The binder covered a largely helical surface of the CHC2 zinc finger domain-containing protein from Candidatus Phytoplasma solani, where leucine, isoleucine and valine side chains lay among polar and charged ones.

Target sequence: MNQTLTREKIEYVKKNTPVLSLIQELLPNLQIKRKGKNYFSFCPFHSEKIASFCISVEKNIAVCMSYKVGGDSITILQKIKKD

Starting design, a 79-residue minibinder: MSKEEEKMFEIFSDYLRNGEVSESEAEEFARAYIIAAREAKRKGKKSALLKLFSLFINHILKPSLPPEVLKEYEKVVKQ

Binder helix 1 lay against target T6, I10, I74, L77, Q78 and K81. Binder helix 3 ran across the target from K9 to E25 and also reached L77. Every structure and outcome described here was computed, and none was measured. Each step mutated the working design, meaning the best design up to that point.

## Step 1: position 15

Mutant: Y to F at position 15; predicted classification: affinity-enhancing. In helix 1, Y15 had touched target T6 and I10, whereas F15 touched only I10. Shedding the hydroxyl may have suited that nonpolar neighbour. The mutation was carried forward.

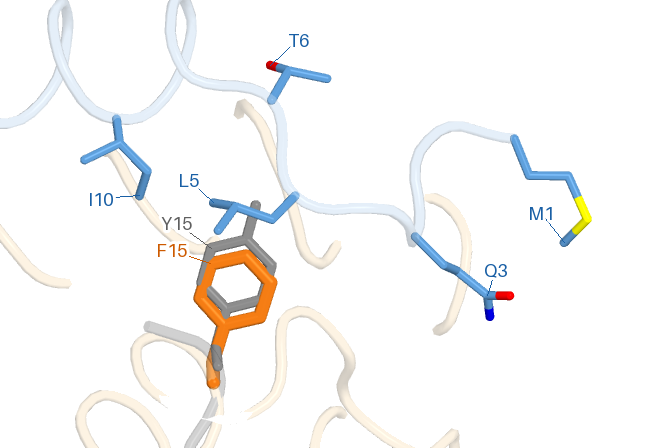
Y to F at position 15, with the old side chain gray, the new one orange, and target residues including T6 and I10 blue. Dashes in these pictures mark polar contacts in a single prediction; some don't hold up in repeat predictions, and the text doesn't count them.

## Step 2: position 6

Should E to F at position 6 be adopted, the prediction ran, the target would be held more weakly. Binder E6 had formed a salt bridge with target K81, while the uncharged ring found no lasting partner, which probably explained the decline. E6 stayed.

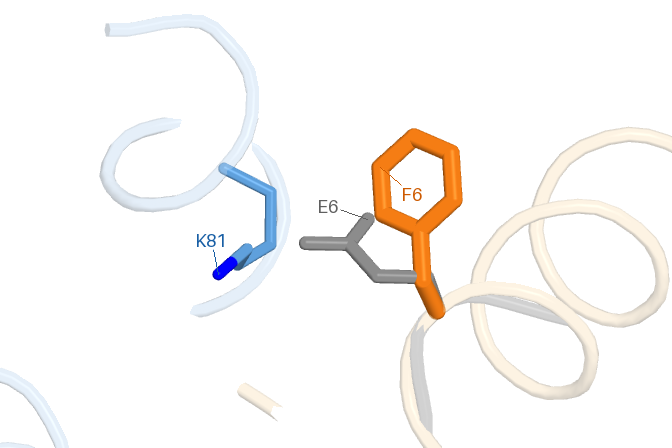
E to F at position 6, beside target K81.

## Step 3: position 51

With K to R at position 51, the modelled binder held the target about as firmly. K51 had only grazed target N16. Arginine hydrogen-bonded to that residue's backbone, but to no evident benefit, and the working design kept lysine.

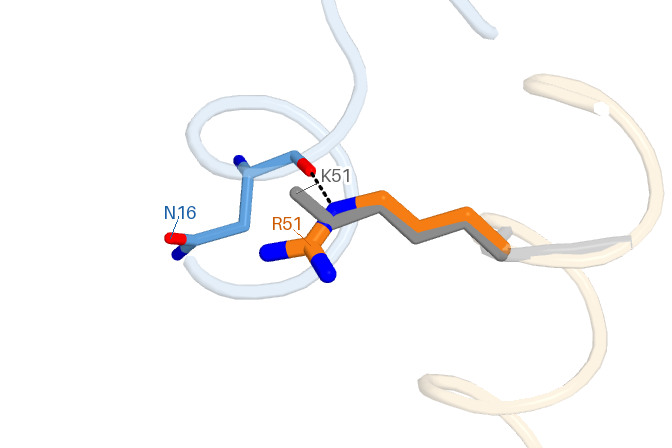
K to R at position 51, beside target N16.

## Step 4: position 55

Note on L to A at position 55: it greatly weakened predicted affinity. From helix 3, L55 had rested against target V13 and N16, but alanine reached only V13. The short side chain probably left a gap in the interface, and it was discarded.

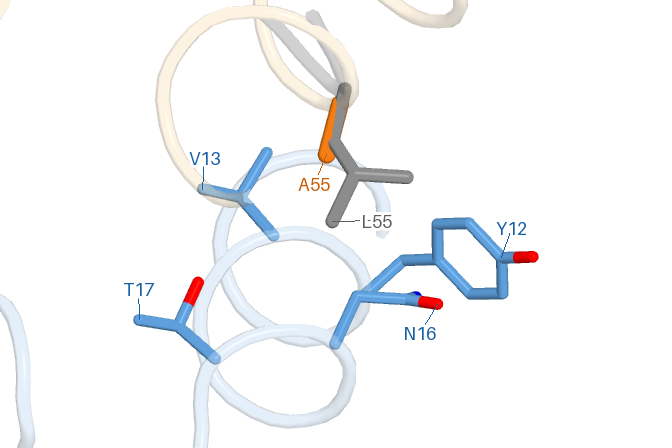
L to A at position 55, with target Y12, V13, N16 and T17.

## Step 5: position 55

With L to F at position 55, the binder ranked far below the working design in predicted binding. The ring kept leucine's contacts with target V13 and N16 and added Y12, but binder E6 lost its salt bridge to target K81. Since smaller and larger residues both did badly, the site seemed to need leucine's size and shape. L55 remained.

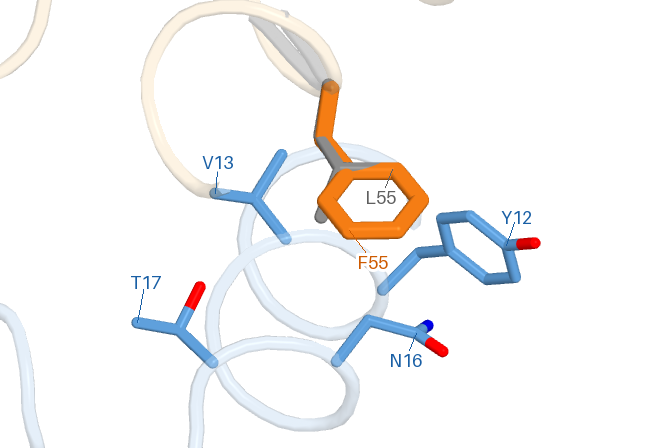
L to F at position 55, with target Y12, V13, N16 and T17.

## Step 6: position 49

Mutant: L to F at position 49; predicted classification: strongly affinity-reducing. Near the start of helix 3, L49 had nestled against target L22 and L77, with a backbone hydrogen bond to target E25. The mutant could not be placed reliably on the target, so crowding by the rigid ring was only a guess. It was dropped.

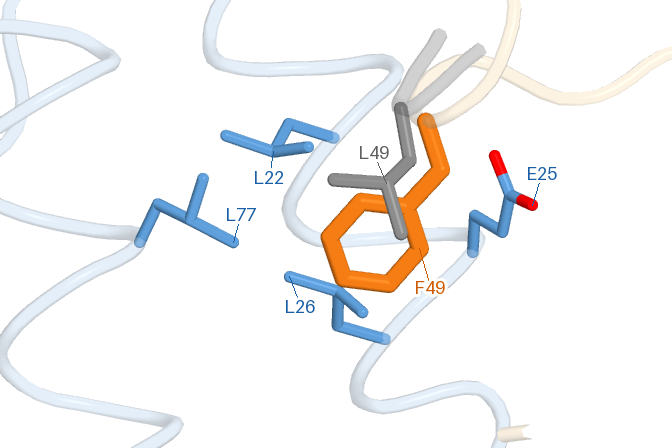
L to F at position 49, with target L22, E25, L26 and L77.

## Step 7: position 48

Were A to G at position 48 adopted, a weaker hold on the target was expected. Glycine preserved the backbone hydrogen bond to target E25 but lacked the methyl group that had touched target S21 and L22. That loss, and perhaps glycine's poor support for helices, could account for the result. A48 was retained.

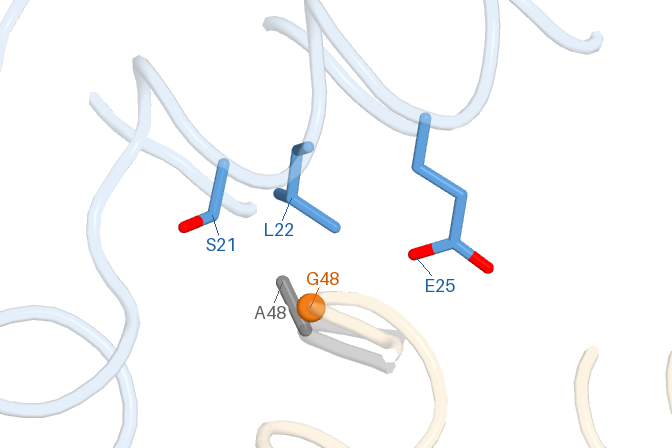
A to G at position 48, with target S21, L22 and E25.

## Step 8: position 9

With F to I at position 9, the modelled binder held the target less firmly. F9 had spanned target L77, Q78 and K81, and isoleucine missed Q78. Binder F12 and F53 gained contact with target L77, but target K81 lost its contact with binder M1 and its salt bridge with binder E6. A broad ring apparently covered this patch better, and isoleucine was set aside.

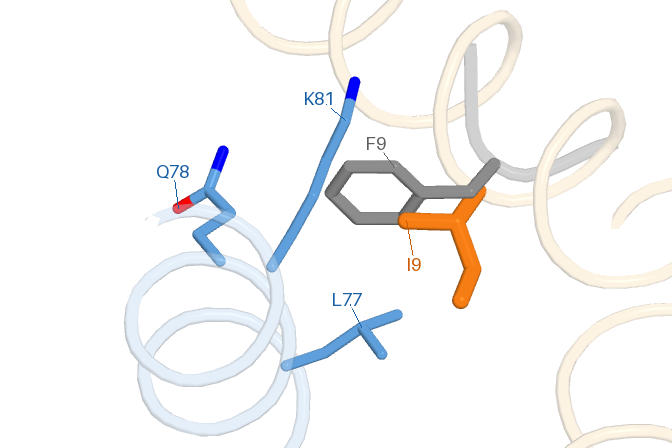
F to I at position 9, with target L77, Q78 and K81.

## Step 9: position 45

Note on K to R at position 45: it left predicted affinity about as it was. The loop lysine had no consistent target partner, whereas arginine formed a salt bridge with target E25. The cost of ordering and desolvating the pair may have offset their attraction. The mutation was not kept.

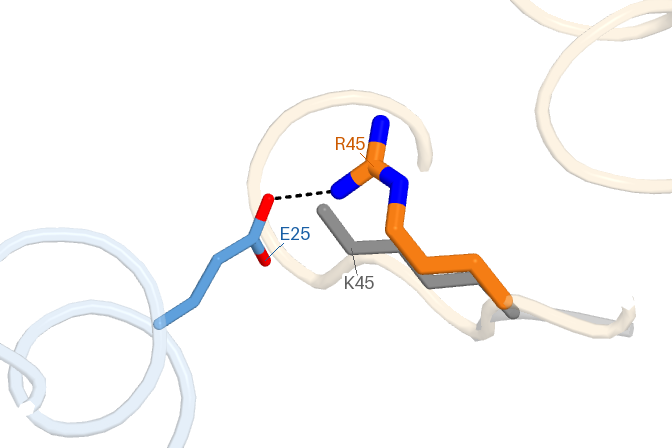
K to R at position 45, beside target E25.

## Step 10: positions 52 and 59

With L to F at position 52 and H to T at position 59, predicted binding fell below that of the working design. F52 kept leucine's contacts with target V13 and T17 and added I74 and L77. T59, like histidine, touched target Y12 and made a backbone hydrogen bond to target K9, and it also leaned against K9. The added contacts did not explain the decline, and neither mutation could be blamed alone. Both were dropped.

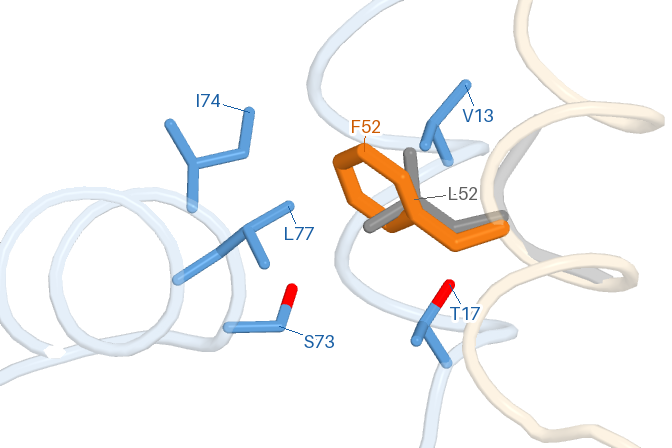
L to F at position 52, with target V13, T17, S73, I74 and L77.

## Step 11: position 9

Mutant: F to Y at position 9; predicted classification: strongly affinity-enhancing. Phenylalanine had touched target L77, Q78 and K81, and tyrosine here touched L77 and K81, so the contacts left the large gain unexplained. A ring with a hydroxyl may have suited a patch that mixed nonpolar and polar groups. Y9 joined F15 in the working design.

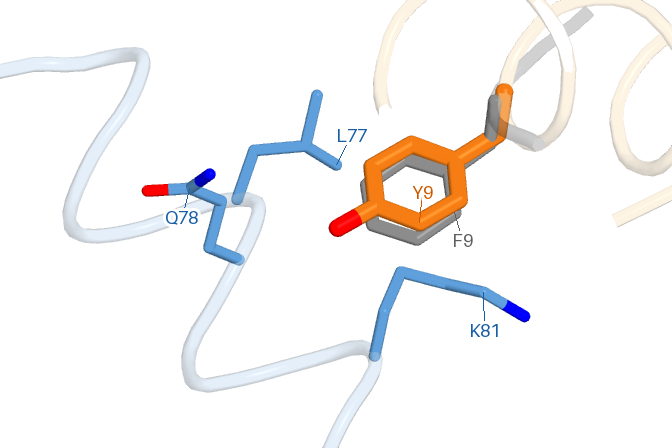
F to Y at position 9, with target L77, Q78 and K81.

## Step 12: positions 52 and 59

Should L to M at position 52 and H to L at position 59 be adopted, the model indicated, the target would be held more tightly. M52 gave up target V13, kept T17 and extended to S73, I74 and L77. L59 retained histidine's contacts with target K9 and Y12 and made a backbone hydrogen bond to K9, while binder L55 gained target Y12.

Flexible methionine may have fitted between the target helices, and leucine may have suited the nonpolar parts of the target lysine and tyrosine. Their separate contributions were unknown, and both were carried forward.

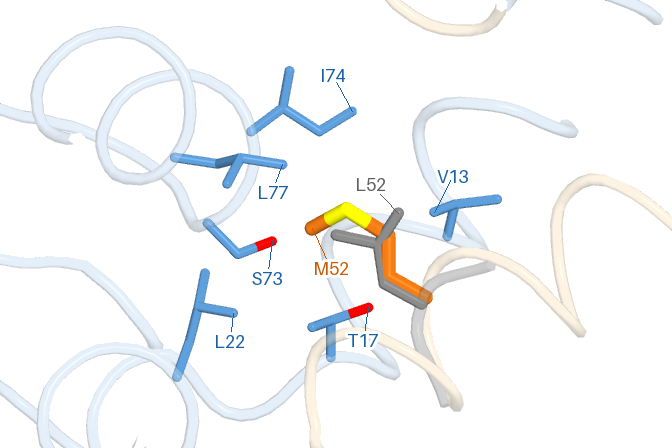
L to M at position 52, with target V13, T17, L22, S73, I74 and L77.

## Step 13: position 49

With L to G at position 49, the binder was predicted to hold the target far less firmly, and no trustworthy arrangement of the complex emerged. Glycine removed the side chain that had bridged target L22 and L77, presumably taking away a hydrophobic anchor. L49 stayed.

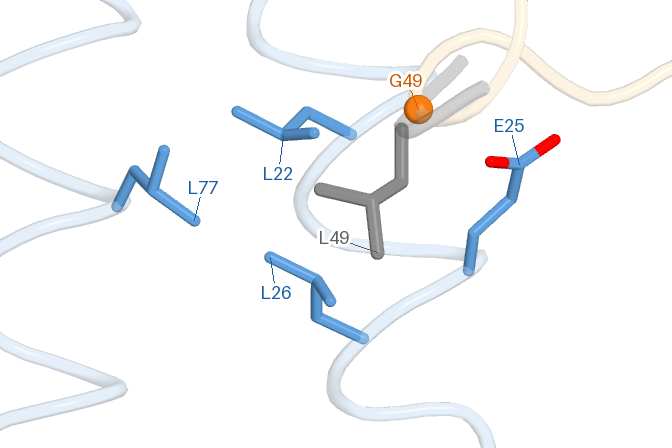
L to G at position 49, with target L22, E25, L26 and L77.

## Step 14: positions 9 and 48

Note on Y to E at position 9 with A to I at position 48: the pair weakened predicted affinity. In the working design, Y9 touched target L77, Q78 and K81. E9 lost Q78 and formed a salt bridge to K81, while binder M1 lost its contact and E6 its salt bridge with that lysine.

I48 added target T17 and P18 to alanine's contacts, and binder F53 reached target L77, but binder L49 lost its backbone hydrogen bond to target E25. Either the missing ring or the extra bulk could have been responsible. Neither mutation was kept.

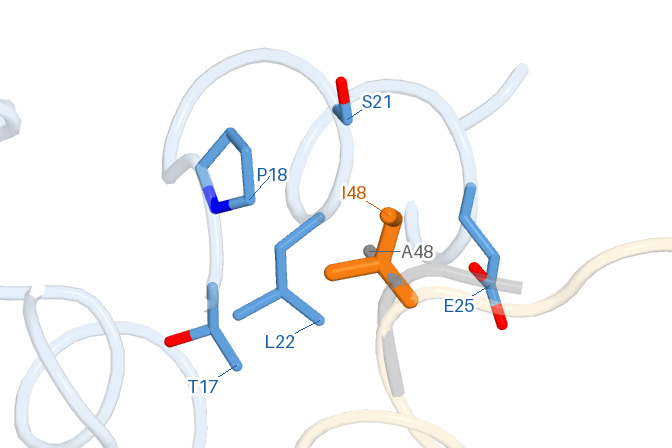
A to I at position 48, with target T17, P18, S21, L22 and E25.

## Step 15: positions 9 and 60

With Y to W at position 9 and I to S at position 60, the binder ranked far below the working design in predicted affinity. W9 matched tyrosine's contacts, but S60 only brushed target K9, where isoleucine had lain against K9 and I10. Binder M52 shifted from target S73 and I74 to V13, and binder L16 met target I74. Lost hydrophobic contact at position 60 was a plausible cause, though the larger ring could have contributed. Both were discarded.

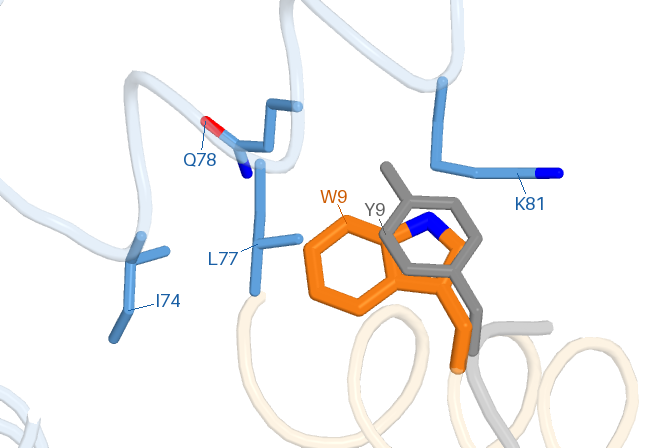
Y to W at position 9, with target I74, L77, Q78 and K81.

## Step 16: position 49

Mutant: L to K at position 49; predicted classification: affinity-reducing. Lysine kept the backbone hydrogen bond to target E25 but left L22 and L77 for L26. Binder F53 gained target L77, and binder E5 no longer sat near the like-charged target E25. Neither change seemed to make up for the missing leucine, which remained in the working design.

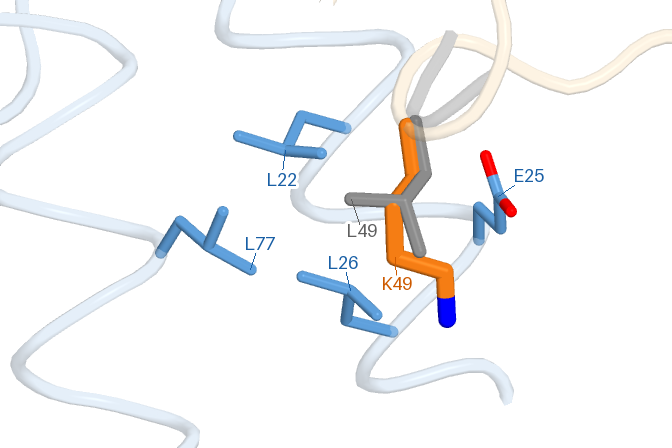
L to K at position 49, with target L22, E25, L26 and L77.

## Step 17: position 52

Were M to Y at position 52 adopted, a far weaker hold on the target was expected. Methionine had fitted against target T17, S73, I74 and L77, whereas the mutant gave no dependable binding geometry. A rigid, polar-tipped ring may have been too much for that space. M52 was retained.

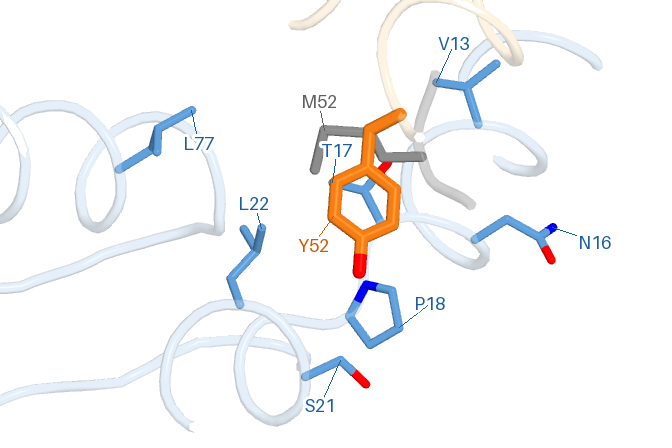
M to Y at position 52, with target residues including V13, T17, L22 and L77.

## The resulting design

The best design combined Y to F at position 15, F to Y at position 9, L to M at position 52 and H to L at position 59. It ranked far above the start in predicted binding, and its interface was modelled with confidence.

Final sequence: MSKEEEKMYEIFSDFLRNGEVSESEAEEFARAYIIAAREAKRKGKKSALLKMFSLFINLILKPSLPPEVLKEYEKVVKQ

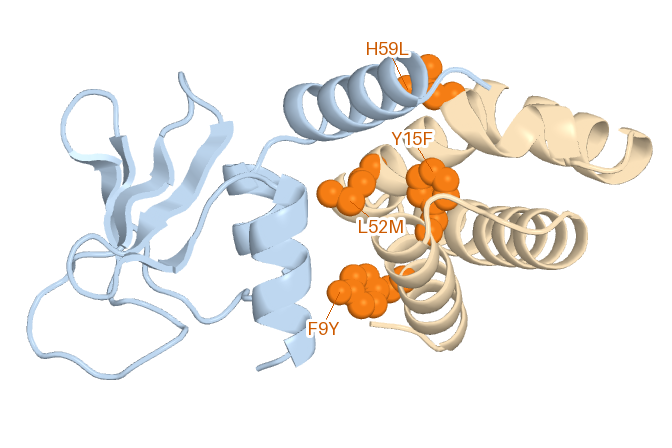
The whole final complex, with the target pale blue, the binder pale orange and the side chains that differ from the start as orange spheres.

On binder helix 1, the predictions favored tyrosine at position 9 over target L77, Q78 and K81, glutamate at 6 paired with target K81, and phenylalanine at 15 beside target I10.

On helix 3, they favored closely sized nonpolar side chains: alanine at 48 against target S21 and L22, leucine at 49 against target L22 and L77, and leucine at 55 against target Y12, V13 and N16. Methionine at 52 and leucine at 59 were favored as a pair, and the case for isoleucine at 60 also rested on a double mutation.

The predictions argued against aromatic rings at binder positions 6, 49, 52 and 55, against trimming 48, 49 or 55, and against isoleucine at 9 or lysine at 49. New polar contacts from arginine at 45 or 51 brought no clear gain. This surface appeared to reward a close fit more than added contacts.